Side-chain replacements in a nanobody against a bacterial ABM domain-containing protein

The starting design is a 119-residue nanobody that sits against a mostly helical surface of its target, a bacterial ABM domain-containing protein, using all three CDR loops and part of its framework. All structures and binding effects described here are computed predictions, not experimental observations.

Target sequence: MAFVVAATWKAKEGEEKRVEETIRIMTPLSRAEEGNLFYQAQVSPEDPRTFFLYEQYVDEAGYEAHKATSYFQENVFDYIIEYLEERSVKTYTTIDV

Starting nanobody: QVQLQESGGGLVQAGGSLRLSCAASGSISSIASNGWYRQAPGKEREFVAAIIKNGDTDYRDSVKGRFTISRDNAKNTVYLQMNSLKPEDTAVYYCAAGTRPDGRPKKYWGQGTQVTVSS

The predicted pose of the binder on its target:
């Protein structure tokens, strides 16, 4: 059973490349975390300002550790959120089959 | 060049409330976010709540709905209102300020304030 994070980041008009660059920094760092099982961001083919981040962690503590990292704080809290029009985060647990 | 001072910690019974304050001084115009973190004995420091310069907030799931982070820009003070407290909330609570002077991140921390929740 994995802890799933589904985040939507909608860039402010003109900030699409900034958001993509930030995701490119975050992705390898997040994938290297002991608690991370999967980390993949996508951009909507119909709206280039809309990004979807799909993440899986061993458990909720793995996700909380992700948010406690210096690079999450520096890139998300201290930087990219100011350039987002919308940010949502929803959490799930896997239905293992 | 940011100084942070926490206050408002103490002993409270389960189900009770406390309000933590974090007064900031120094180069406060450079602050991009404020946050609260906590550390219980023998455990790693964990994220509790953040408030971004634009007013957006984020919370640890276990405190969502019980804790509220807010900021009074006139007083340069960030608050954490903690309601429905549980023994597992017992920890030293630290406030933090994140800055990015010239695009380079720098983080500042307070000294911490003890919160103890008795059953």
């Amino acid at each position: 059973m994995a802890f799933v994070v589904a985040a939507t980041w909608k860039a402010k008009e003109g900030e699409e490349k900034r958001v993509e660059e930030t995701i490119r920094i975050m992705t390898p760092l997040s994938r290297a975390e002991e608690g991370n099982l999967f980390y993949q961001a996508q951009v909507s083919p119909e709206d280039p300002r809309t990004f979807f981040l799909y993440e899986q962690y061993v458990d909720e503590a793995g996700y909380e550790a992700h948010k406690a990292t210096s690079y999450f704080q520096e890139n998300v809290f201290d930087y990219i959120i100011e350039y987002l029009e919308e940010r949502s985060v929803k959490t799930y647990t896997t239905i293992d089959v | 060049q940011v100084q942070l001072q926490e206050s408002g910690g103490g002993l409270v019974q389960a189900g009770g409330s406390l309000r933590l304050s974090c007064a900031a001084s120094g180069s406060i115009s450079s602050i991009a976010s404020n946050g609260w973190y906590r550390q219980a004995p023998g455990k790693e420091r964990e994220f509790v709540a953040a408030i971004i310069k634009n007013g957006d907030t984020d919370y640890r799931d276990s405190v969502k709905g019980r804790f509220t982070i807010s900021r009074d820009n006139a007083k340069n003070t960030v608050y954490l209102q903690m309601n429905s407290l549980k023994p597992e909330d017992t920890a030293v609570y630290y406030c933090a300020a994140g800055t990015r002077p010239d695009g380079r991140p720098k983080k500042y921390w307070g000294q911490g304030t003890q919160v103890t929740v008795s059953s």

Residues are numbered sequentially along each chain, not by an antibody scheme. Nanobody residues S33, F47, A50, I52 and D58 gather around target F77, while I52 and D56 cover target I81. Salt bridges link nanobody D58 to target K67 and R87, and nanobody R60 to target E64. In CDR3, R100, P105 and K107 meet target Q73, E74, D78 and Y79. Each mutant is made from, and compared with, the best design so far, called the parent.

1. The CDR2 replacement D56F is predicted to be beneficial. Aspartate packs against target I81, whereas phenylalanine lies against both I81 and E86, and nearby nanobody N54 gains a hydrogen bond to the backbone of target I81. A ring probably suits the hydrophobic isoleucine better, and it also removes a negative charge from an acidic neighbourhood. This mutant becomes the parent.

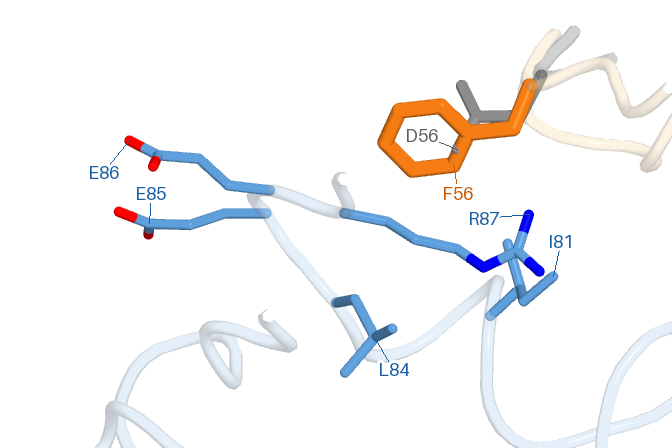
D56F, with the old side chain in gray, the new one in orange, and target I81, L84, E85, E86 and R87 in blue. Here and below, any dashes link polar atoms that lie close in one sampled model; the discussion ignores those that don't recur across predictions.

2. R100Y, in CDR3, underperforms the parent by a wide margin in silico. The arginine hydrogen-bonds to the backbone of target E74 and rests against target D78 and Y79. With tyrosine, the nanobody cannot be placed reliably, perhaps because a rigid, neutral ring is a poor substitute for a flexible cation on this acidic surface. R100 stays.

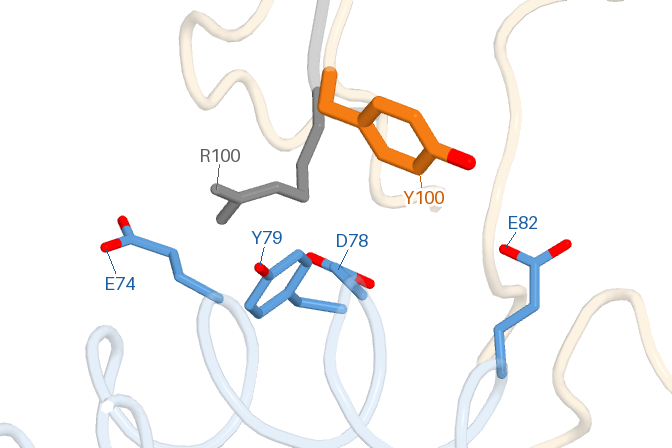
R100Y laid onto the parent's pose, beside target E74, D78, Y79 and E82.

3. Also in CDR3, P105D is predicted to be strongly deleterious. Proline lies against target E74 in the parent, and the mutant yields no dependable complex. Aspartate would bring a like charge toward that glutamate while removing proline's restraint on the loop, and either could contribute. The parent is retained.

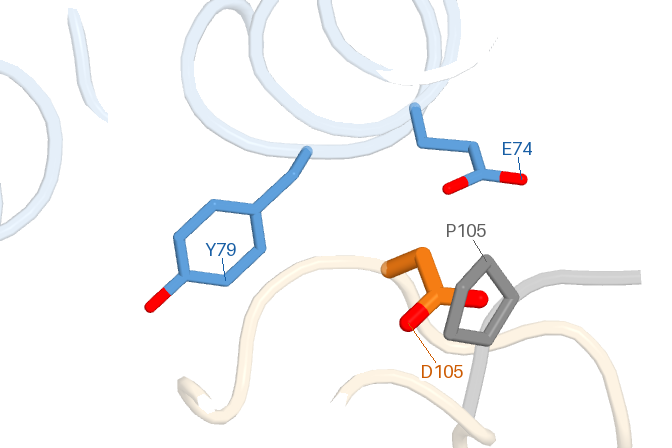
P105D with target E74 and Y79.

4. The oppositely charged replacement, P105K, underperforms severely in silico. Lysine still touches target E74 but forms no salt bridge, and nanobody R100 loses its hydrogen bond to that residue's backbone. Since both charges fare poorly, the proline probably matters for the shape it gives CDR3, and it is kept.

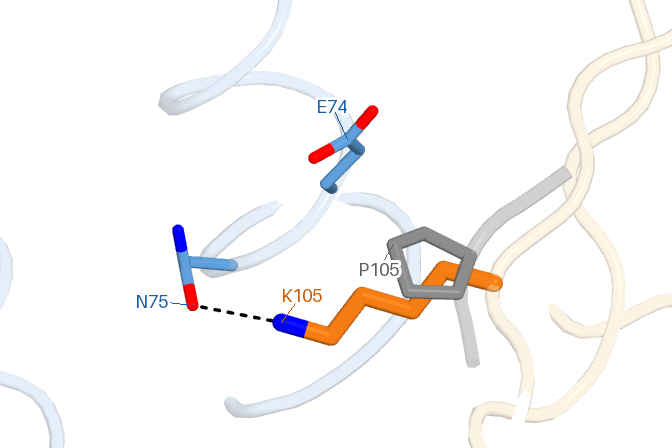
P105K with target E74 and N75.

5. For F56G, the predicted effect is highly deleterious. Glycine removes the ring that covers target I81 and E86, and no convincing bound arrangement remains. Lost packing is a likely cause, possibly compounded by a more flexible CDR2. The replacement is discarded.

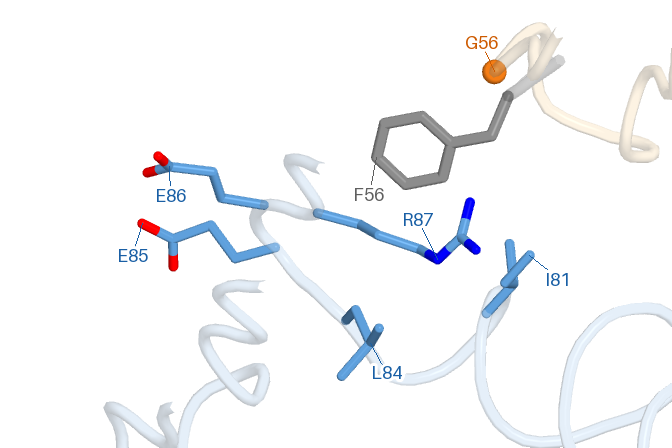
F56G beside target I81 and residues L84 to R87.

6. F56T underperforms the parent in silico. Threonine only grazes target I81 and does not reach target E86. The hydrogen bond from nanobody N54 disappears, as does a salt bridge that the parent's K107 makes with target D78. New contacts, from nanobody F47 to target A68 and nanobody D61 to target E60, apparently cannot compensate. F56 remains.

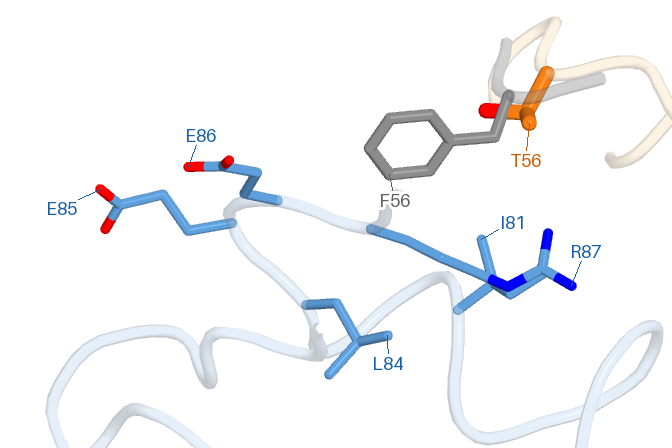
F56T beside target I81 and residues L84 to R87.

7. The CDR3 mutant K107R outperforms the parent in silico. Like lysine, arginine packs against and hydrogen-bonds to target Q73 and forms a salt bridge with target D78. Hydrogen bonds are actually lost elsewhere, from nanobody Y37 to target Q73 and from nanobody R100 to the target E74 backbone, so the contacts do not explain the gain. Arginine's broad guanidinium group may simply engage the same partners with better geometry. K107R is carried forward.

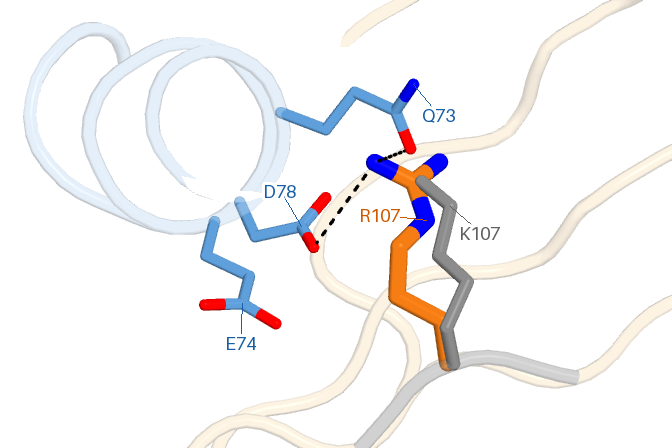
K107R with target Q73, E74 and D78.

8. R100K is predicted to be deleterious. In the current parent, arginine rests on target Y79; lysine keeps that contact and adds a salt bridge to target E82. The contacts alone would therefore suggest an improvement. One possibility is that the flat guanidinium group fits against the tyrosine ring in a way that an extra ion pair cannot replace. The parent keeps R100.

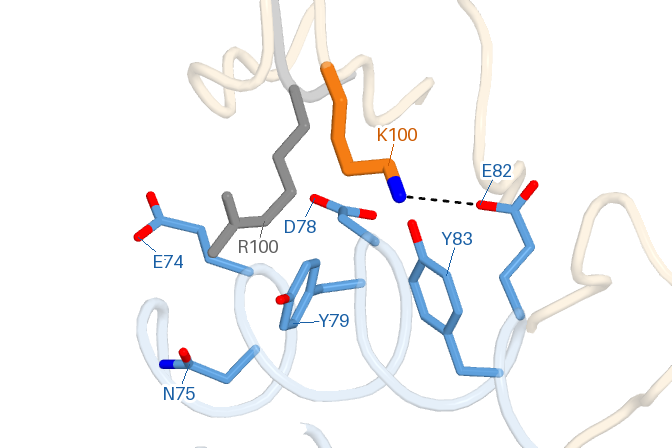
R100K among target residues including E74, D78, Y79 and E82.

9. In CDR2, K53R is predicted to be beneficial. Lysine scarcely reaches target E82, whereas arginine packs against it and forms a salt bridge. The longer side chain appears to close the gap to the carboxylate, putting the same positive charge to better use. This mutant is the new parent.

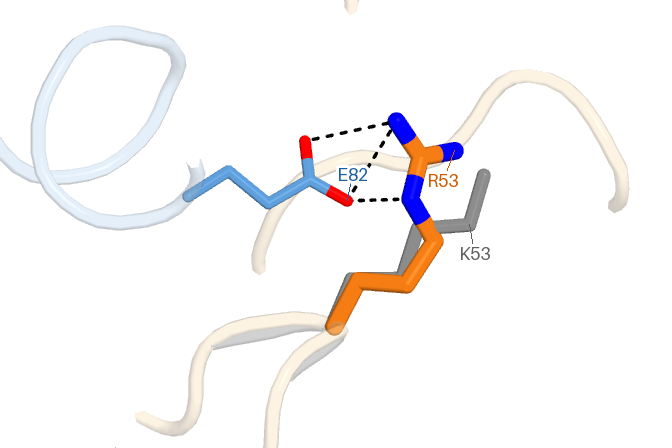
K53R with target E82.

10. G98H, near the base of CDR3, greatly underperforms in silico. The parent's glycine just brushes target D78, and with histidine the nanobody's position on the target becomes uncertain. There may be no room for a ring so close to the target helix. The replacement is not kept.

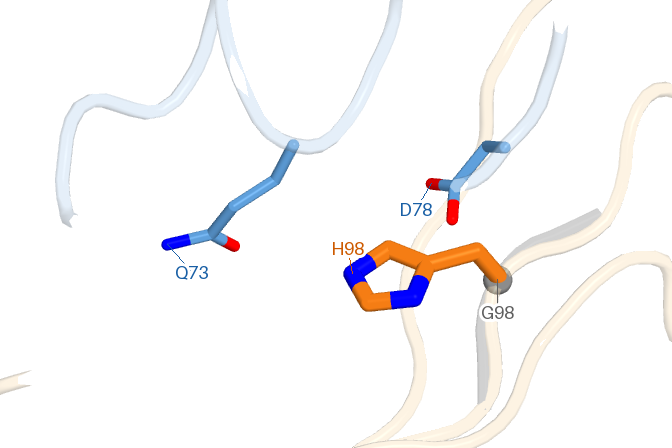
G98H laid onto the parent's pose, with target Q73 and D78.

11. A smaller replacement at the same site, G98S, is also predicted to be strongly deleterious. Again no trustworthy complex emerges to show what becomes of the light contact with target D78. That even serine is poorly tolerated suggests either a very tight space or a backbone conformation that favors glycine. G98 stays.

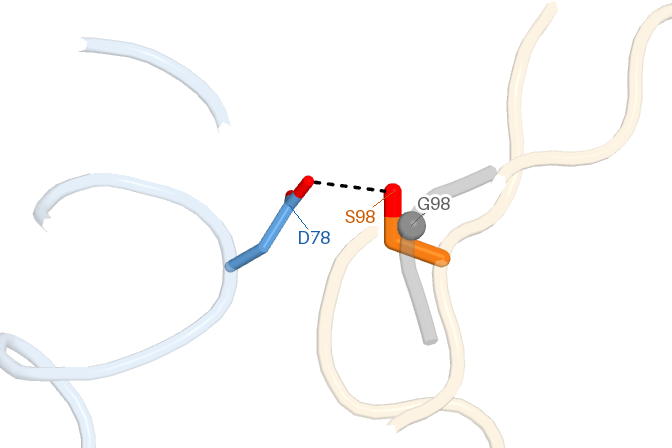
G98S with target D78.

12. With R107G, the nanobody falls far below the parent in silico. Arginine's hydrogen bond and packing with target Q73 and its salt bridge with target D78 all vanish, and glycine makes no persistent contact in their place. Nanobody Y37 also loses touch with target Q73, suggesting that R107 steadies this part of the interface. The arginine is retained.

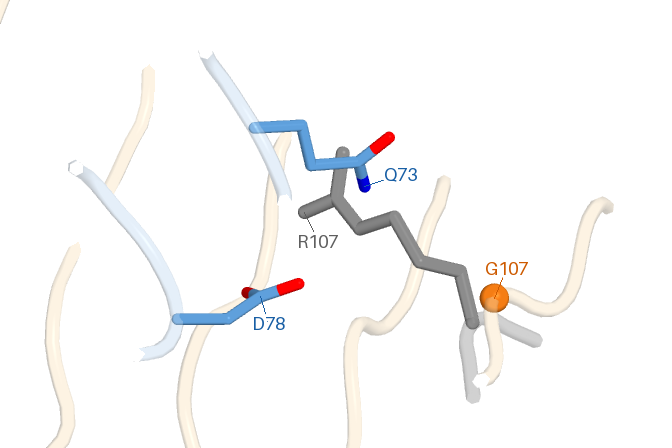
R107G with target Q73 and D78.

13. F56H is predicted to be roughly neutral. Histidine keeps the packing on target I81 and exchanges target E86 for R87, to which it also hydrogen-bonds, while nanobody N54 loses its bond to the target backbone. Set beside aspartate, glycine and threonine, this result suggests that a flat ring is the useful feature here, even a polar one. With no clear gain, the parent keeps F56.

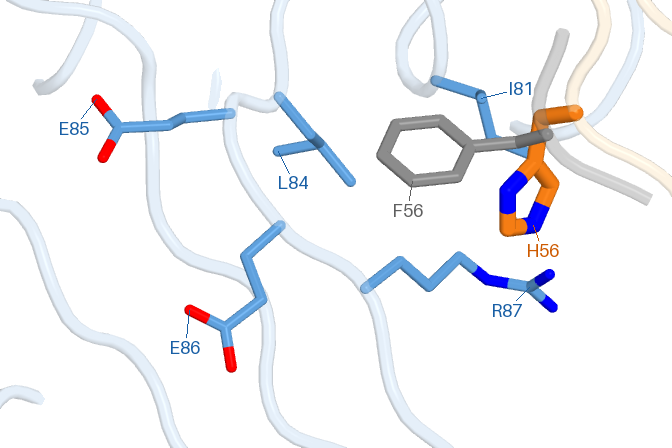
F56H beside target I81 and residues L84 to R87.

14. The CDR2 mutant T57Q performs about as well as the parent in silico. Threonine and glutamine each make only glancing contact with target R87. The side chain seems to lie at the margin of the interface, where exchanging one neutral polar group for another matters little. T57 is left in place.

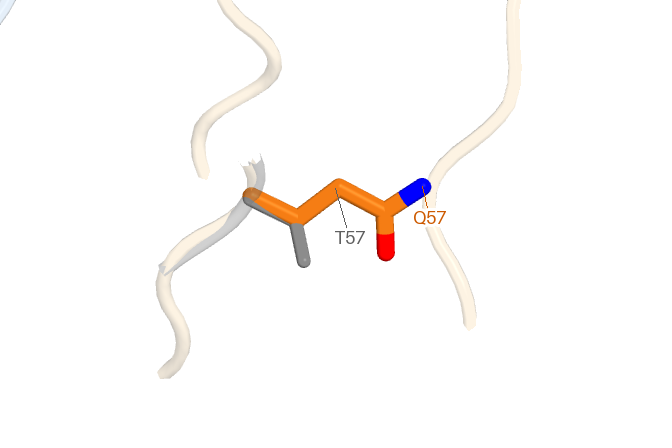
T57Q, with no target residue close enough to be drawn.

15. I52Y, also in CDR2, is predicted to be severely deleterious. Tyrosine touches target F77 and I81 just as isoleucine does, and nanobody F56 gains contact with target E85. However, nanobody S33 and A50 both lose their packing on target F77, and nanobody F47 parts from target K67. The larger side chain probably props the surfaces apart at its neighbours' expense. I52 remains.

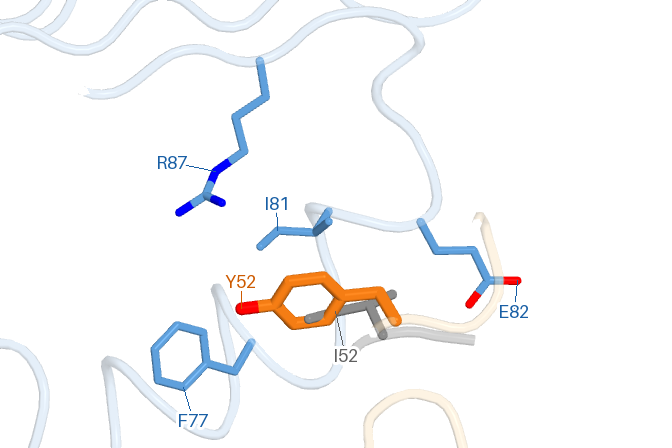
I52Y with target F77, I81, E82 and R87.

16. In CDR1, S33H underperforms heavily in silico. Serine sits against target F77 and hydrogen-bonds to target D78, but the histidine mutant has no well-defined binding mode. A small hydroxyl-bearing residue can plausibly do both jobs in a space too narrow for an imidazole ring. The parent is unchanged.

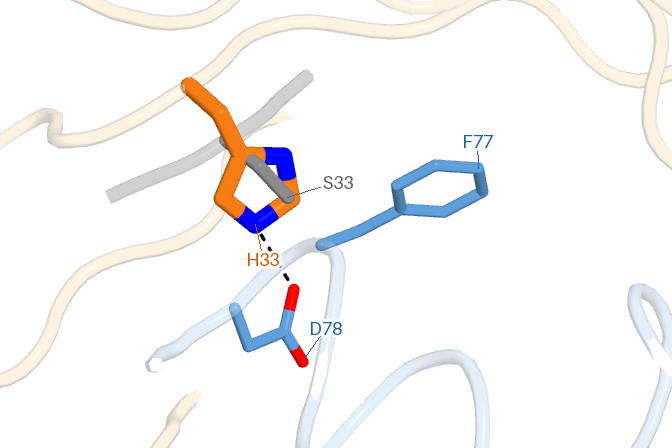
S33H with target F77 and D78.

17. A large deleterious effect is predicted for R107L. Leucine can supply neither the hydrogen bond to target Q73 nor the salt bridge to target D78, and the mutant cannot be positioned with any certainty. Together with the glycine and lysine results, this implies that the site calls for a long, positively charged side chain and that bulk alone is insufficient. R107 stays.

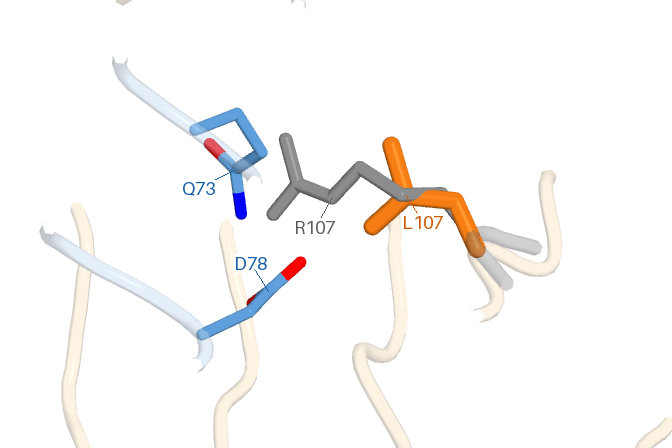
R107L with target Q73 and D78.

18. The CDR1 replacement A32T is predicted to be essentially neutral. Alanine packs against target D78, whereas threonine hydrogen-bonds to that residue's backbone. The exchange may be about even because a new hydrogen bond must repay the cost of removing water from its partners. A32 is retained.

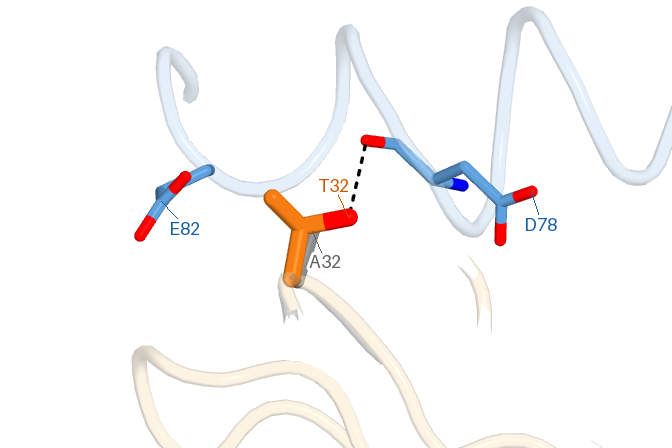
A32T with target D78 and E82.

The best design in the series combines K53R, D56F and K107R. It far outperforms the starting nanobody in silico, and its interface is modelled with confidence.

Final nanobody: QVQLQESGGGLVQAGGSLRLSCAASGSISSIASNGWYRQAPGKEREFVAAIIRNGFTDYRDSVKGRFTISRDNAKNTVYLQMNSLKPEDTAVYYCAAGTRPDGRPKRYWGQGTQVTVSS

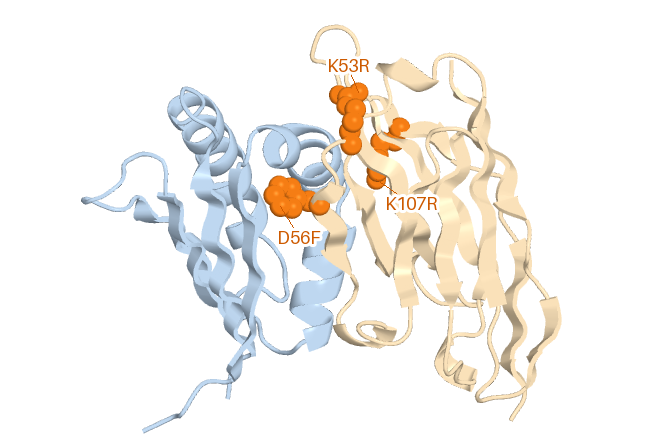
The whole final complex, with the target in pale blue, the nanobody in pale orange and the side chains that differ from the start as orange spheres.

Against this target, the predictions favor a closely fitted hydrophobic centre bordered by arginines. Target F77 and I81 form that centre, met by small residues at nanobody positions 33 and 50, by F47 and I52, and by a ring at 56, either phenylalanine or histidine. Along the acidic border, arginine is preferred to lysine at nanobody position 53 (facing target E82), 100 (facing target Y79) and 107 (facing target Q73 and D78). The salt bridges of nanobody D58 and R60 persist in the final model, although no replacement tests their worth.

The predictions also favor keeping G98 and P105, probably for the shape of CDR3, while the nanobody tolerates threonine at 32 and glutamine at 57. They argue against bulky rings at nanobody positions 33 and 52, tyrosine at 100, small or acidic residues at 56, and loss of the long cation at 107. An added contact is no guarantee of better predicted binding, especially when it disturbs the fit around target F77.